# Shaping a nanobody to fit a thioredoxin family protein

The target is a thioredoxin family protein from a Gemmatimonadota bacterium. The binding site centres on one of its strands and extends to a neighbouring strand, loops and helices.

Target sequence: MKSCSVELVYFSGCPNAGLARDNIRAALLEVGRDDRWVEWDQEEAATPARYKPFSSPTVLVNGQDVQDVMGSPGTGMGRSCRAGDTPSVHQIVKAIRGNG

The binder is a 126-residue nanobody, numbered sequentially rather than by an antibody scheme.

Starting sequence: QVQLQESGGGLVMTGGSLRLSCAVSGRTDSINLMAWFRQAPGKEREFVSGMDWIQGNTYSADSVKDRFTISRDKTKNTVYLQMNSLKPEDTAVYYCAALSSDKSYLTFRERTFNYWGQGTQVTVSS

Co-folded model of the target and the binder:
């Protein structure tokens, strides 16, 4: 099976990380992969700098933001936390299938 | 129930290379993440590089990203850290660590790691 990394990027004050986790889990189940991913808290000093410009929450599949895959205009927003912008199960499934 | 033993440390000149090894034994089927941390004198222990033990995906701290590579030998249950272009600020005790967890989401946060080696000294001189 080809490796497929899933990462959740968030900051600790953002209430939407839980929904993102639920959506990641549902997406992994749908594609038949183990329900396992790595998380990065943007407020931790140890978190690599490349993760800090993302909005919260962001889901990366093989290092790519699942919300950038469809050619939407980039909003390049850095740290924000908007409930309506949480990656959906469909977006995550599409990214996993498109990469593997 | 997991034992970790580092080796390969030593003295090296600036610009040189070293390869650290971490032998993993015990309940190795329970491991989720492997990582290298380091602690320089007077500093807190910091994340260096890590990997998903099952899938092989790797991650690195910014300070080492282009110079250090974590890898594994699945048949020997051994994790390696190839350290290139070494600098005096890389001088530290290097620790191998393992995370075994039932949680779906995993972090490279030091305090989540349940198993630690005793460390190997790397000294980079001018």
């Amino acid at each position: 099976m080809k490796s497929c990394s899933v990462e959740l990027v968030y900051f600790s004050g953002c209430p939407n990380a839980g929904l993102a986790r639920d959506n990641i889990r549902a997406a992994l189940l749908e594609v038949g992969r183990d329900d396992r991913w790595v998380e990065w808290d943007q407020e931790e000093a140890a978190t690599p700098a490349r993760y800090k410009p993302f909005s919260s929450p962001t889901v990366l599949v093989n290092g790519q933001d699942v919300q950038d895959v469809m050619g939407s205009p980039g909003t390049g927003m850095g740290r924000s936390c908007r409930a309506g912008d949480t990656p959906s199960v469909h977006q995550i499934v599409k990214a996993i299938r498109g990469n593997g | 129930q997991v034992q970790l033993q580092e080796s390969g440390g030593g003295l090296v000149m600036t610009g040189g290379s070293l390869r650290l090894s971490c032998a993993v034994s015990g309940r190795t089927d329970s491991i989720n993440l492997m990582a290298w941390f380091r602690q320089a004198p007077g500093k807190e222990r910091e994340f260096v590089s890590g990997m998903d033990w099952i899938q092989g995906n790797t991650y690195s701290a910014d300070s080492v990203k282009d110079r250090f590579t974590i890898s594994r030998d699945k048949t020997k249950n051994t994790v390696y850290l190839q350290m290139n272009s070494l600098k005096p600020e890389d001088t530290a005790v290097y620790y191998c660590a393992a995370l075994s967890s039932d949680k779906s989401y995993l972090t490279f946060r030091e305090r989540t790691f349940n198993y630690w080696g005793q460390g190997t000294q790397v000294t980079v001189s001018s």

All structures here are computer models, and every effect on binding is predicted from them rather than measured. Each candidate makes one replacement in the parent sequence, meaning the best design so far.

## CDR1 and CDR3 along the central strand

With asparagine in place of Leu33, can the candidate out-bind the parent sequence?

Result: No, it is predicted to fall far short. Leu33, in CDR1, only grazes the target's Val38, and asparagine makes no lasting contact. Despite a few gains elsewhere, CDR3 loses interactions with the target's Arg21, Asp35 and Glu44. The leucine may support the binding loops in a way that a polar side chain cannot.

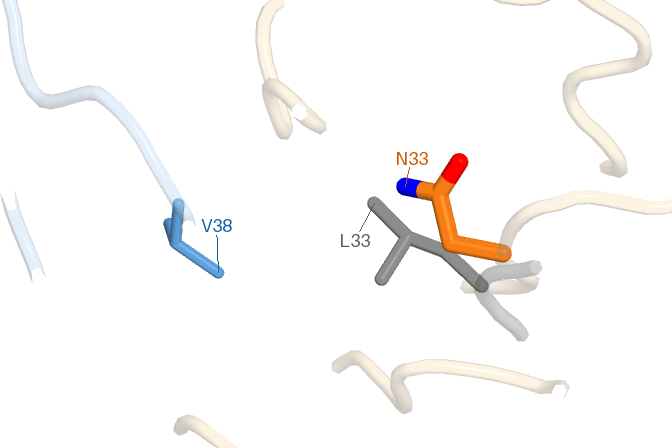
Asparagine in place of Leu33 near Val38, with the old side chain gray, the new one orange and the target's residues blue. Here and below, any dashes link polar atoms that lie close in one sampled model; the text goes by what most predictions agree on, which may be fewer bonds.

Does tyrosine in place of Phe108 gain or lose affinity?

Result: It loses predicted affinity. Either ring at this CDR3 position rests on the target's Val38 and Trp40. Tyrosine's hydroxyl finds no hydrogen-bond partner on the target, so it may be a burden on this nonpolar patch.

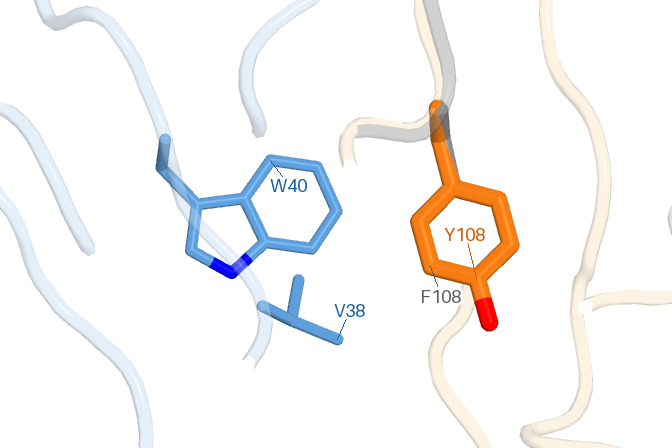
Tyrosine in place of Phe108, beside the target's Val38 and Trp40.

Is tyrosine in place of Arg109 an improvement or a regression?

Result: A predicted improvement. Arg109, in CDR3, lies against the target's Glu44 and forms a salt bridge with it. Tyrosine gives up that charge pair but packs against the target's Glu44 and Ala46, and hydrogen-bonds to Thr47 and the backbone of Asp41. This broader fit seems worth more than an exposed salt bridge. Tyr109 joins the parent sequence.

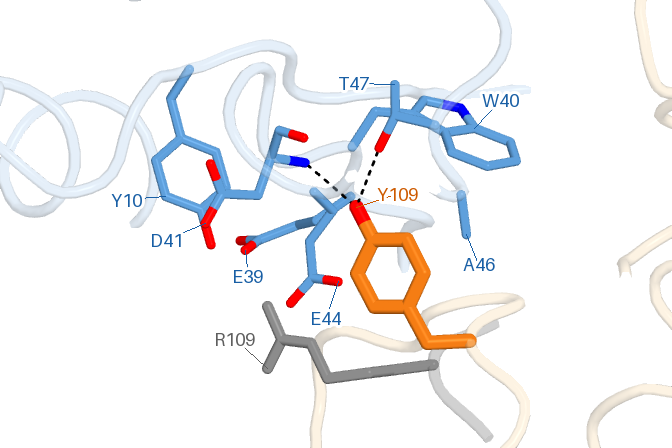
Tyrosine in place of Arg109, with the target's Asp41, Glu44, Ala46 and Thr47.

Does isoleucine in place of Leu106 count as a gain, a loss or neutral?

Result: A predicted loss. Both CDR3 residues make backbone hydrogen bonds to the target's Trp37 and Glu39. Isoleucine adds packing against Arg36, Trp37 and Val38, and the nanobody's Asn32 and Gln55 also reach Arg36. However, Ser104 loses its bond to the backbone of the target's Asp35, and Tyr109 slips off Ala46. Those losses may outweigh the gains.

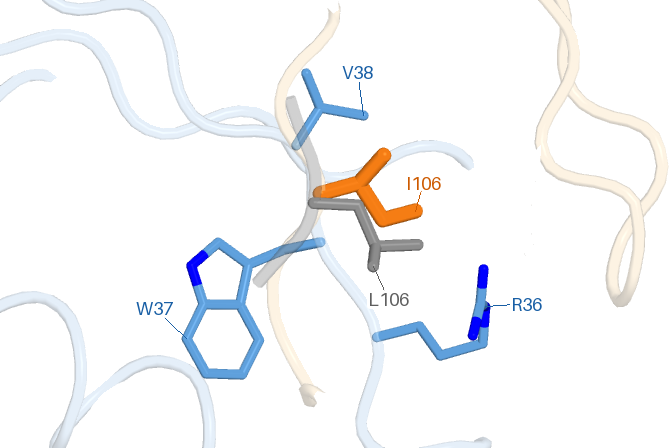
Isoleucine in place of Leu106, beside the target's Arg36, Trp37 and Val38.

Is binding preserved with threonine in place of Ser101?

Result: Yes, predicted binding is essentially preserved. Neither residue at this CDR3 position keeps in contact with the target, so the extra methyl group has little to act on. The parent sequence keeps serine, since ties are not carried forward.

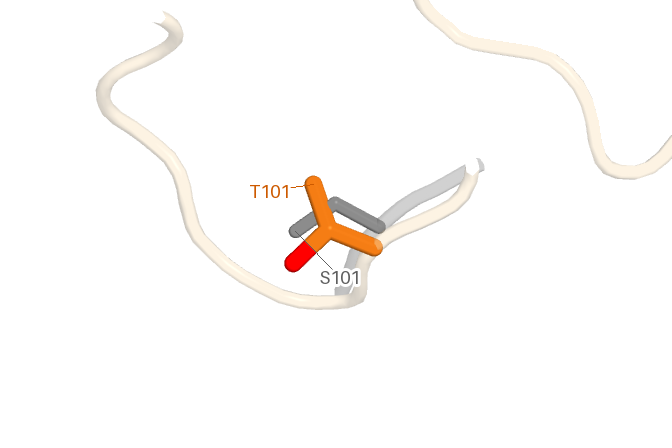
Threonine in place of Ser101, with no target residue near enough to draw.

Can glutamate in place of Lys103 beat the parent sequence?

Result: No, the two tie in the prediction. Lys103, in CDR3, has no lasting target contact, while Glu103 hydrogen-bonds through its backbone to the target's Arg36. The new negative charge forms no salt bridge, which may be why the reversal matters so little.

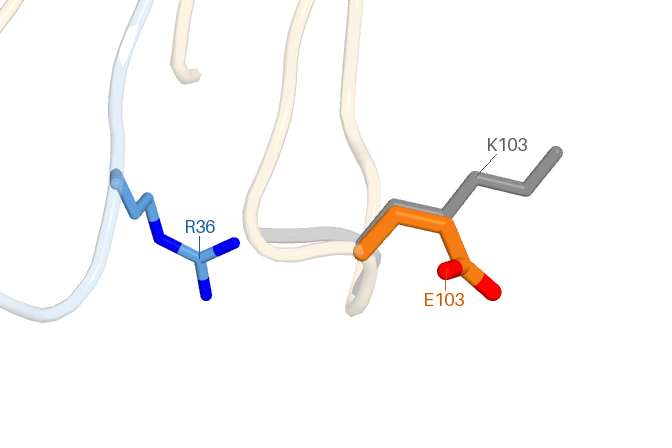
Glutamate in place of Lys103, near the target's Arg36.

Does affinity rise or fall with aspartate in place of Tyr105?

Result: Neither; predicted affinity is about the same. Tyr105, in CDR3, rests against the target's Arg21, Trp37 and Glu39. Aspartate keeps the last two contacts, though it brings a like charge close to Glu39. The ring and its reach to Arg21 appear dispensable.

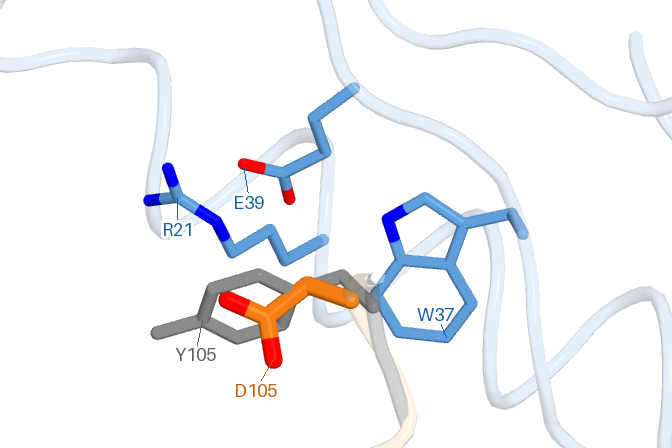
Aspartate in place of Tyr105, with the target's Arg21, Trp37 and Glu39.

Is phenylalanine in place of Tyr109 a step forward or back?

Result: A step back, by prediction. Phenylalanine packs against the target's Trp40, Asp41 and Glu44, but lacks tyrosine's contact with Ala46 and its hydrogen bonds to Asp41 and Thr47. Only a hydroxyl separates the two residues, suggesting that this group anchors the ring.

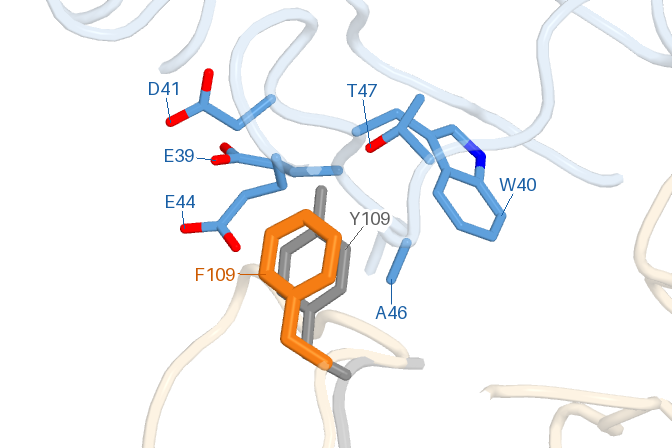
Phenylalanine in place of Tyr109, among the target's Trp40, Asp41, Glu44, Ala46 and Thr47.

With Tyr109 present, is tyrosine in place of Phe108 a gain, a loss or neutral?

Result: A predicted loss. The ring still sits on the target's Val38 and Trp40 and gains no hydrogen bond. A hydroxyl that helps at position 109 seems to be a cost just one residue away.

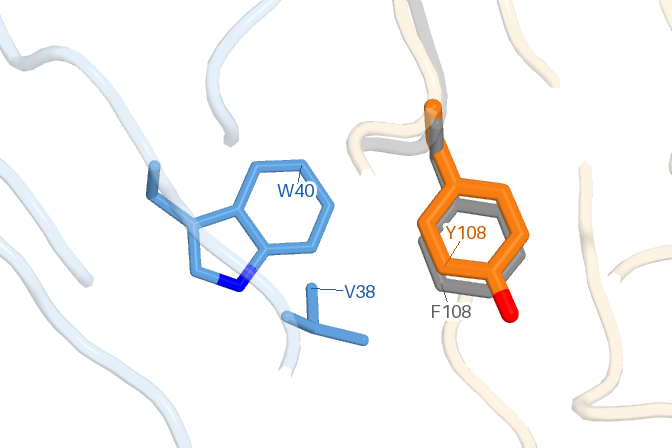
Tyrosine in place of Phe108, against the target's Val38 and Trp40.

## CDR1 and CDR2 around the strand's flanks

Does binding hold up with aspartate in place of Asn32?

Result: Yes, predicted binding is about level. Asn32, in CDR1, just brushes the target's Arg36, whereas aspartate forms a salt bridge with it. The cost of stripping water from both charges may cancel the attraction.

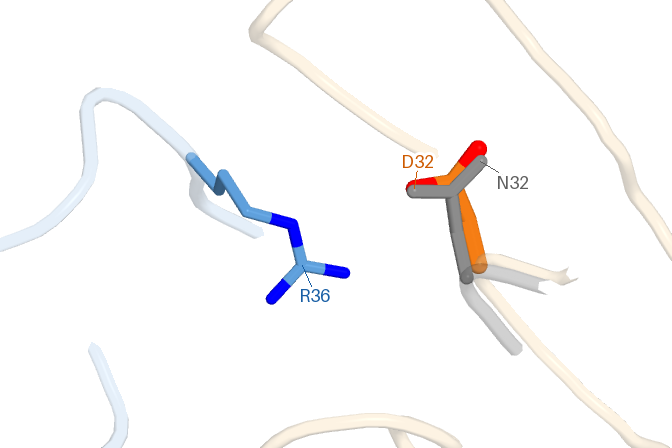
Aspartate in place of Asn32, beside the target's Arg36.

Can valine in place of Asn57 out-bind the parent sequence?

Result: No, it is predicted to tie. Asn57, in CDR2, hydrogen-bonds to the target's Ser3 and packs against Ser5. Valine keeps only the packing, so the hydrogen bond appears to contribute little on balance.

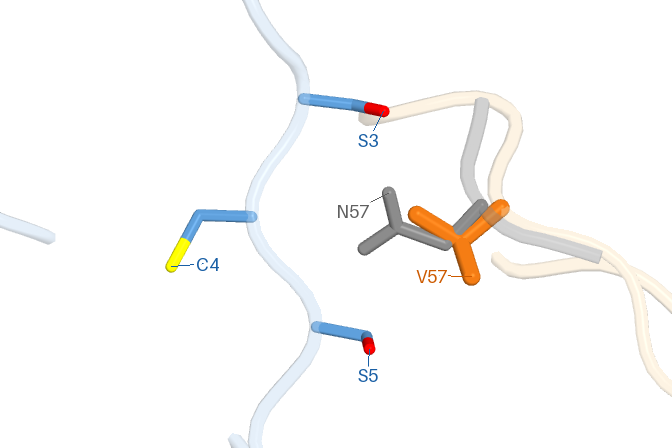
Valine in place of Asn57, near the target's Ser3, Cys4 and Ser5.

Does lysine in place of Tyr59 gain or lose affinity?

Result: Predicted affinity drops. Tyr59, in CDR2, spans the target's Glu7, Val38 and Trp40. Lysine stays against Glu7, adding a salt bridge there and a hydrogen bond to Ser5, but leaves the two nonpolar residues. The nanobody's Asp62 also loses contact with the target's Pro48. The new polar bonds apparently cannot replace the ring's coverage.

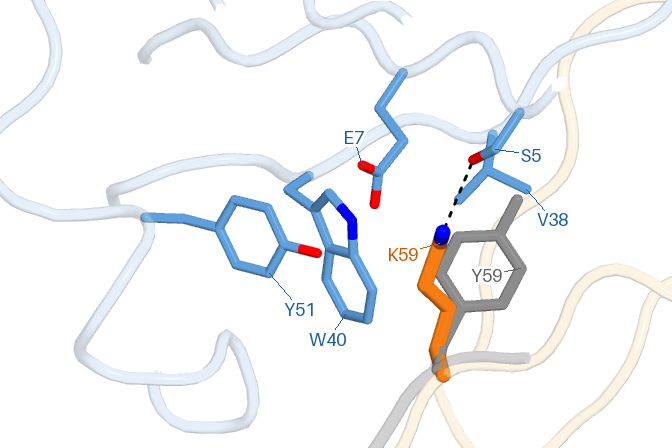
Lysine in place of Tyr59, with the target's Ser5, Glu7, Val38 and Trp40.

## CDR3 on either side of the central strand

Is asparagine in place of Tyr109 an improvement or a regression?

Result: A predicted regression. Tyrosine's contacts with the target's Asp41, Glu44, Ala46 and Thr47 shrink to a hydrogen bond with Glu44. Elsewhere, the nanobody's Phe47 meets the target's Trp40, and its Lys65 approaches the like-charged Arg50. Together with the phenylalanine result, this suggests that position 109 needs both the ring's reach and a polar tip.

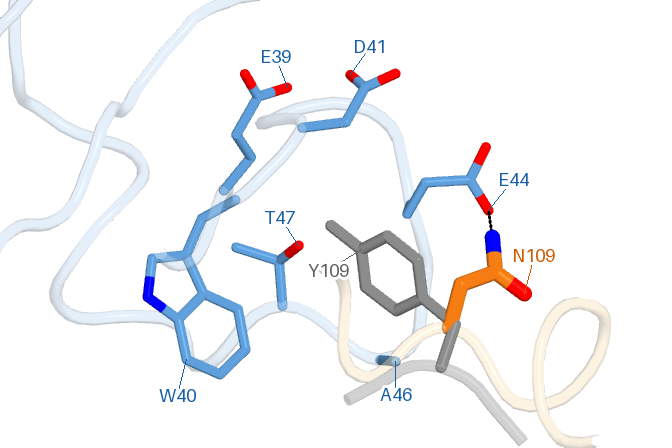
Asparagine in place of Tyr109, with the target's Asp41, Glu44, Ala46 and Thr47.

How does isoleucine in place of Tyr105 rate: gain, loss or neutral?

Result: A predicted gain. Like aspartate, isoleucine keeps the contacts with the target's Trp37 and Glu39 and drops Arg21, but it is nonpolar and brings no repelling charge. The surroundings shift too. The nanobody's Asn32 and Gln55 engage the target's Arg36 and Leu106 packs against Trp37, while Ser104 loses a hydrogen bond to Asp35 and its packing on Trp37. A compact hydrophobic residue may let the loops settle better. Ile105 joins Tyr109 in the parent sequence.

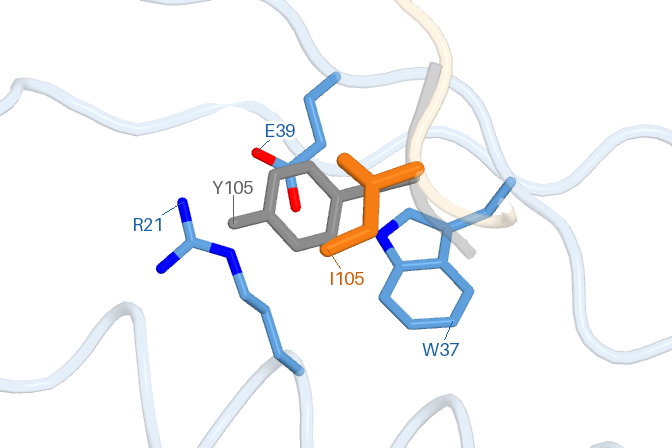
Isoleucine in place of Tyr105, with the target's Arg21, Trp37 and Glu39.

## CDR2 beside the target's loops

Is binding preserved with leucine in place of Asn57?

Result: Yes, the prediction hardly changes. In this parent sequence, Asn57 hydrogen-bonds to the target's Ser3 and the backbone of Cys4, and lies against Ser5. Leucine simply packs against the two serines. As with valine, nonpolar contact seems to serve about as well here.

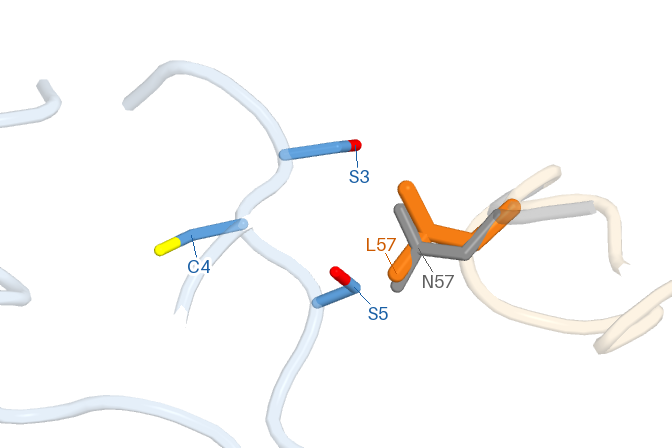
Leucine in place of Asn57, near the target's Ser3, Cys4 and Ser5.

Can asparagine in place of Gln55 outdo the parent sequence?

Result: No, it is a predicted tie. Gln55, in CDR2, leans on the target's Arg36, while the shorter asparagine only skims Arg36 and Ser3. The glutamine's packing is probably a minor part of the interface.

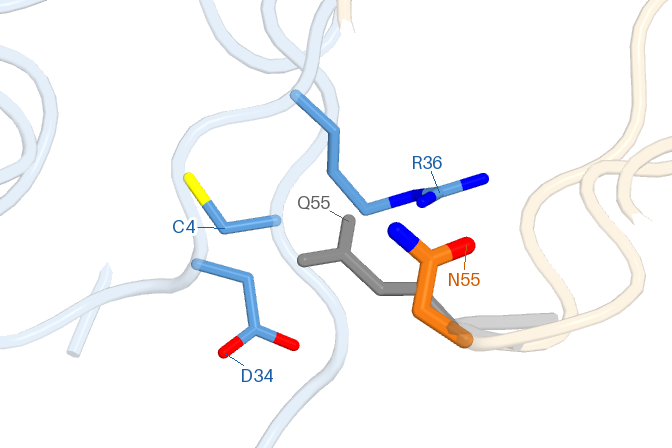
Asparagine in place of Gln55, near the target's Cys4, Asp34 and Arg36.

## CDR3 over the target's Val38

With Ile105 and Tyr109 present, does tyrosine in place of Phe108 gain or lose affinity?

Result: It loses predicted affinity. The ring stays on the target's Val38 and Trp40. The nanobody's Ser104 regains contacts with Asp35 and Trp37, but its Asn32, Asp52 and Ile54 lose theirs with Arg36. Since tyrosine loses in every background tried, the hydroxyl itself is the likely cause.

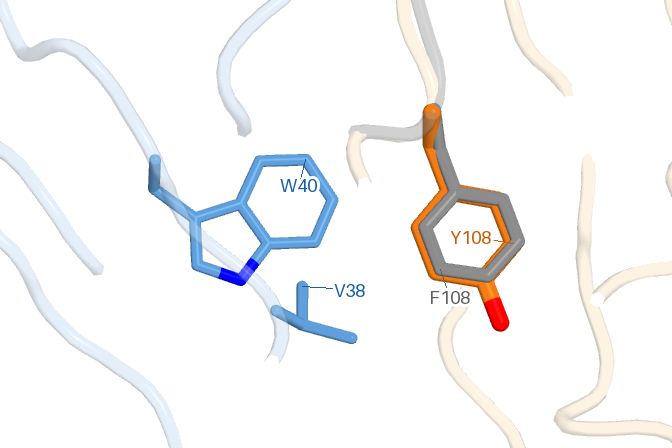
Tyrosine in place of Phe108, next to the target's Val38 and Trp40.

Is valine in place of Leu106 an improvement or a regression?

Result: Neither; it is predicted to perform on par. Valine keeps the backbone bonds to the target's Trp37 and Glu39 and the packing on Val38, but no longer packs against Arg36 or Trp37. The nanobody's Lys103 gains a backbone hydrogen bond to the target's Arg36, and Ser104 stops packing against Asp35. Valine and isoleucine both branch near the backbone, so branching alone cannot explain isoleucine's loss, which also came in a different parent sequence.

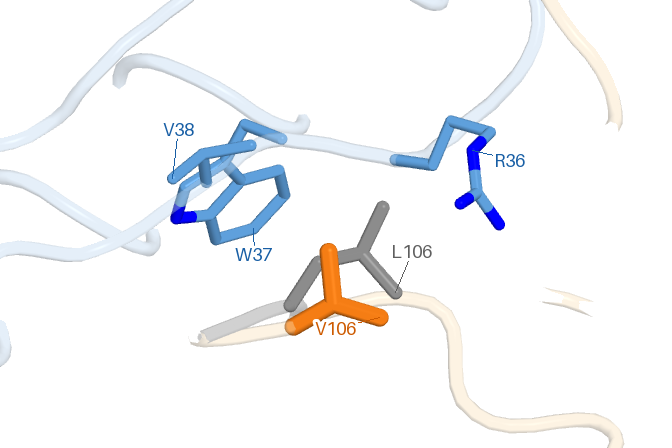
Valine in place of Leu106, beside the target's Arg36, Trp37 and Val38.

## The whole interface

The best design has tyrosine in place of Arg109 and isoleucine in place of Tyr105. It is predicted to bind far better than the starting nanobody, and its interface is modelled with confidence.

Final sequence: QVQLQESGGGLVMTGGSLRLSCAVSGRTDSINLMAWFRQAPGKEREFVSGMDWIQGNTYSADSVKDRFTISRDKTKNTVYLQMNSLKPEDTAVYYCAALSSDKSILTFYERTFNYWGQGTQVTVSS

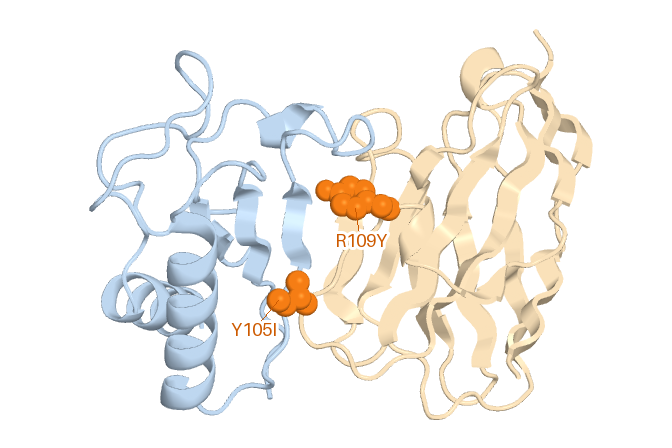
The final complex, with the target pale blue, the nanobody pale orange and the side chains that differ from the start as orange spheres.

The predictions favor a CDR3 that runs along the target's central strand, with Ser104 and Leu106 making backbone hydrogen bonds to the target's Trp37 and Glu39. Phe108 and Tyr59 cover the target's Val38 and Trp40. Position 105 does best with the compact, nonpolar isoleucine, and position 109 with tyrosine, which both packs and hydrogen-bonds in the stretch from the target's Asp41 to Thr47. Leucine or valine serves at 106, while binder positions 32, 55, 57, 101 and 103 tolerate the replacements tried.

The predictions argue against asparagine at 33, lysine at 59, isoleucine at 106, a hydroxyl on the ring at 108, and giving up the ring or hydroxyl at 109. New salt bridges bring no predicted advantage in these candidates. The models favor keeping the nonpolar patch covered and placing polar groups where they can reach partners without sacrificing packing.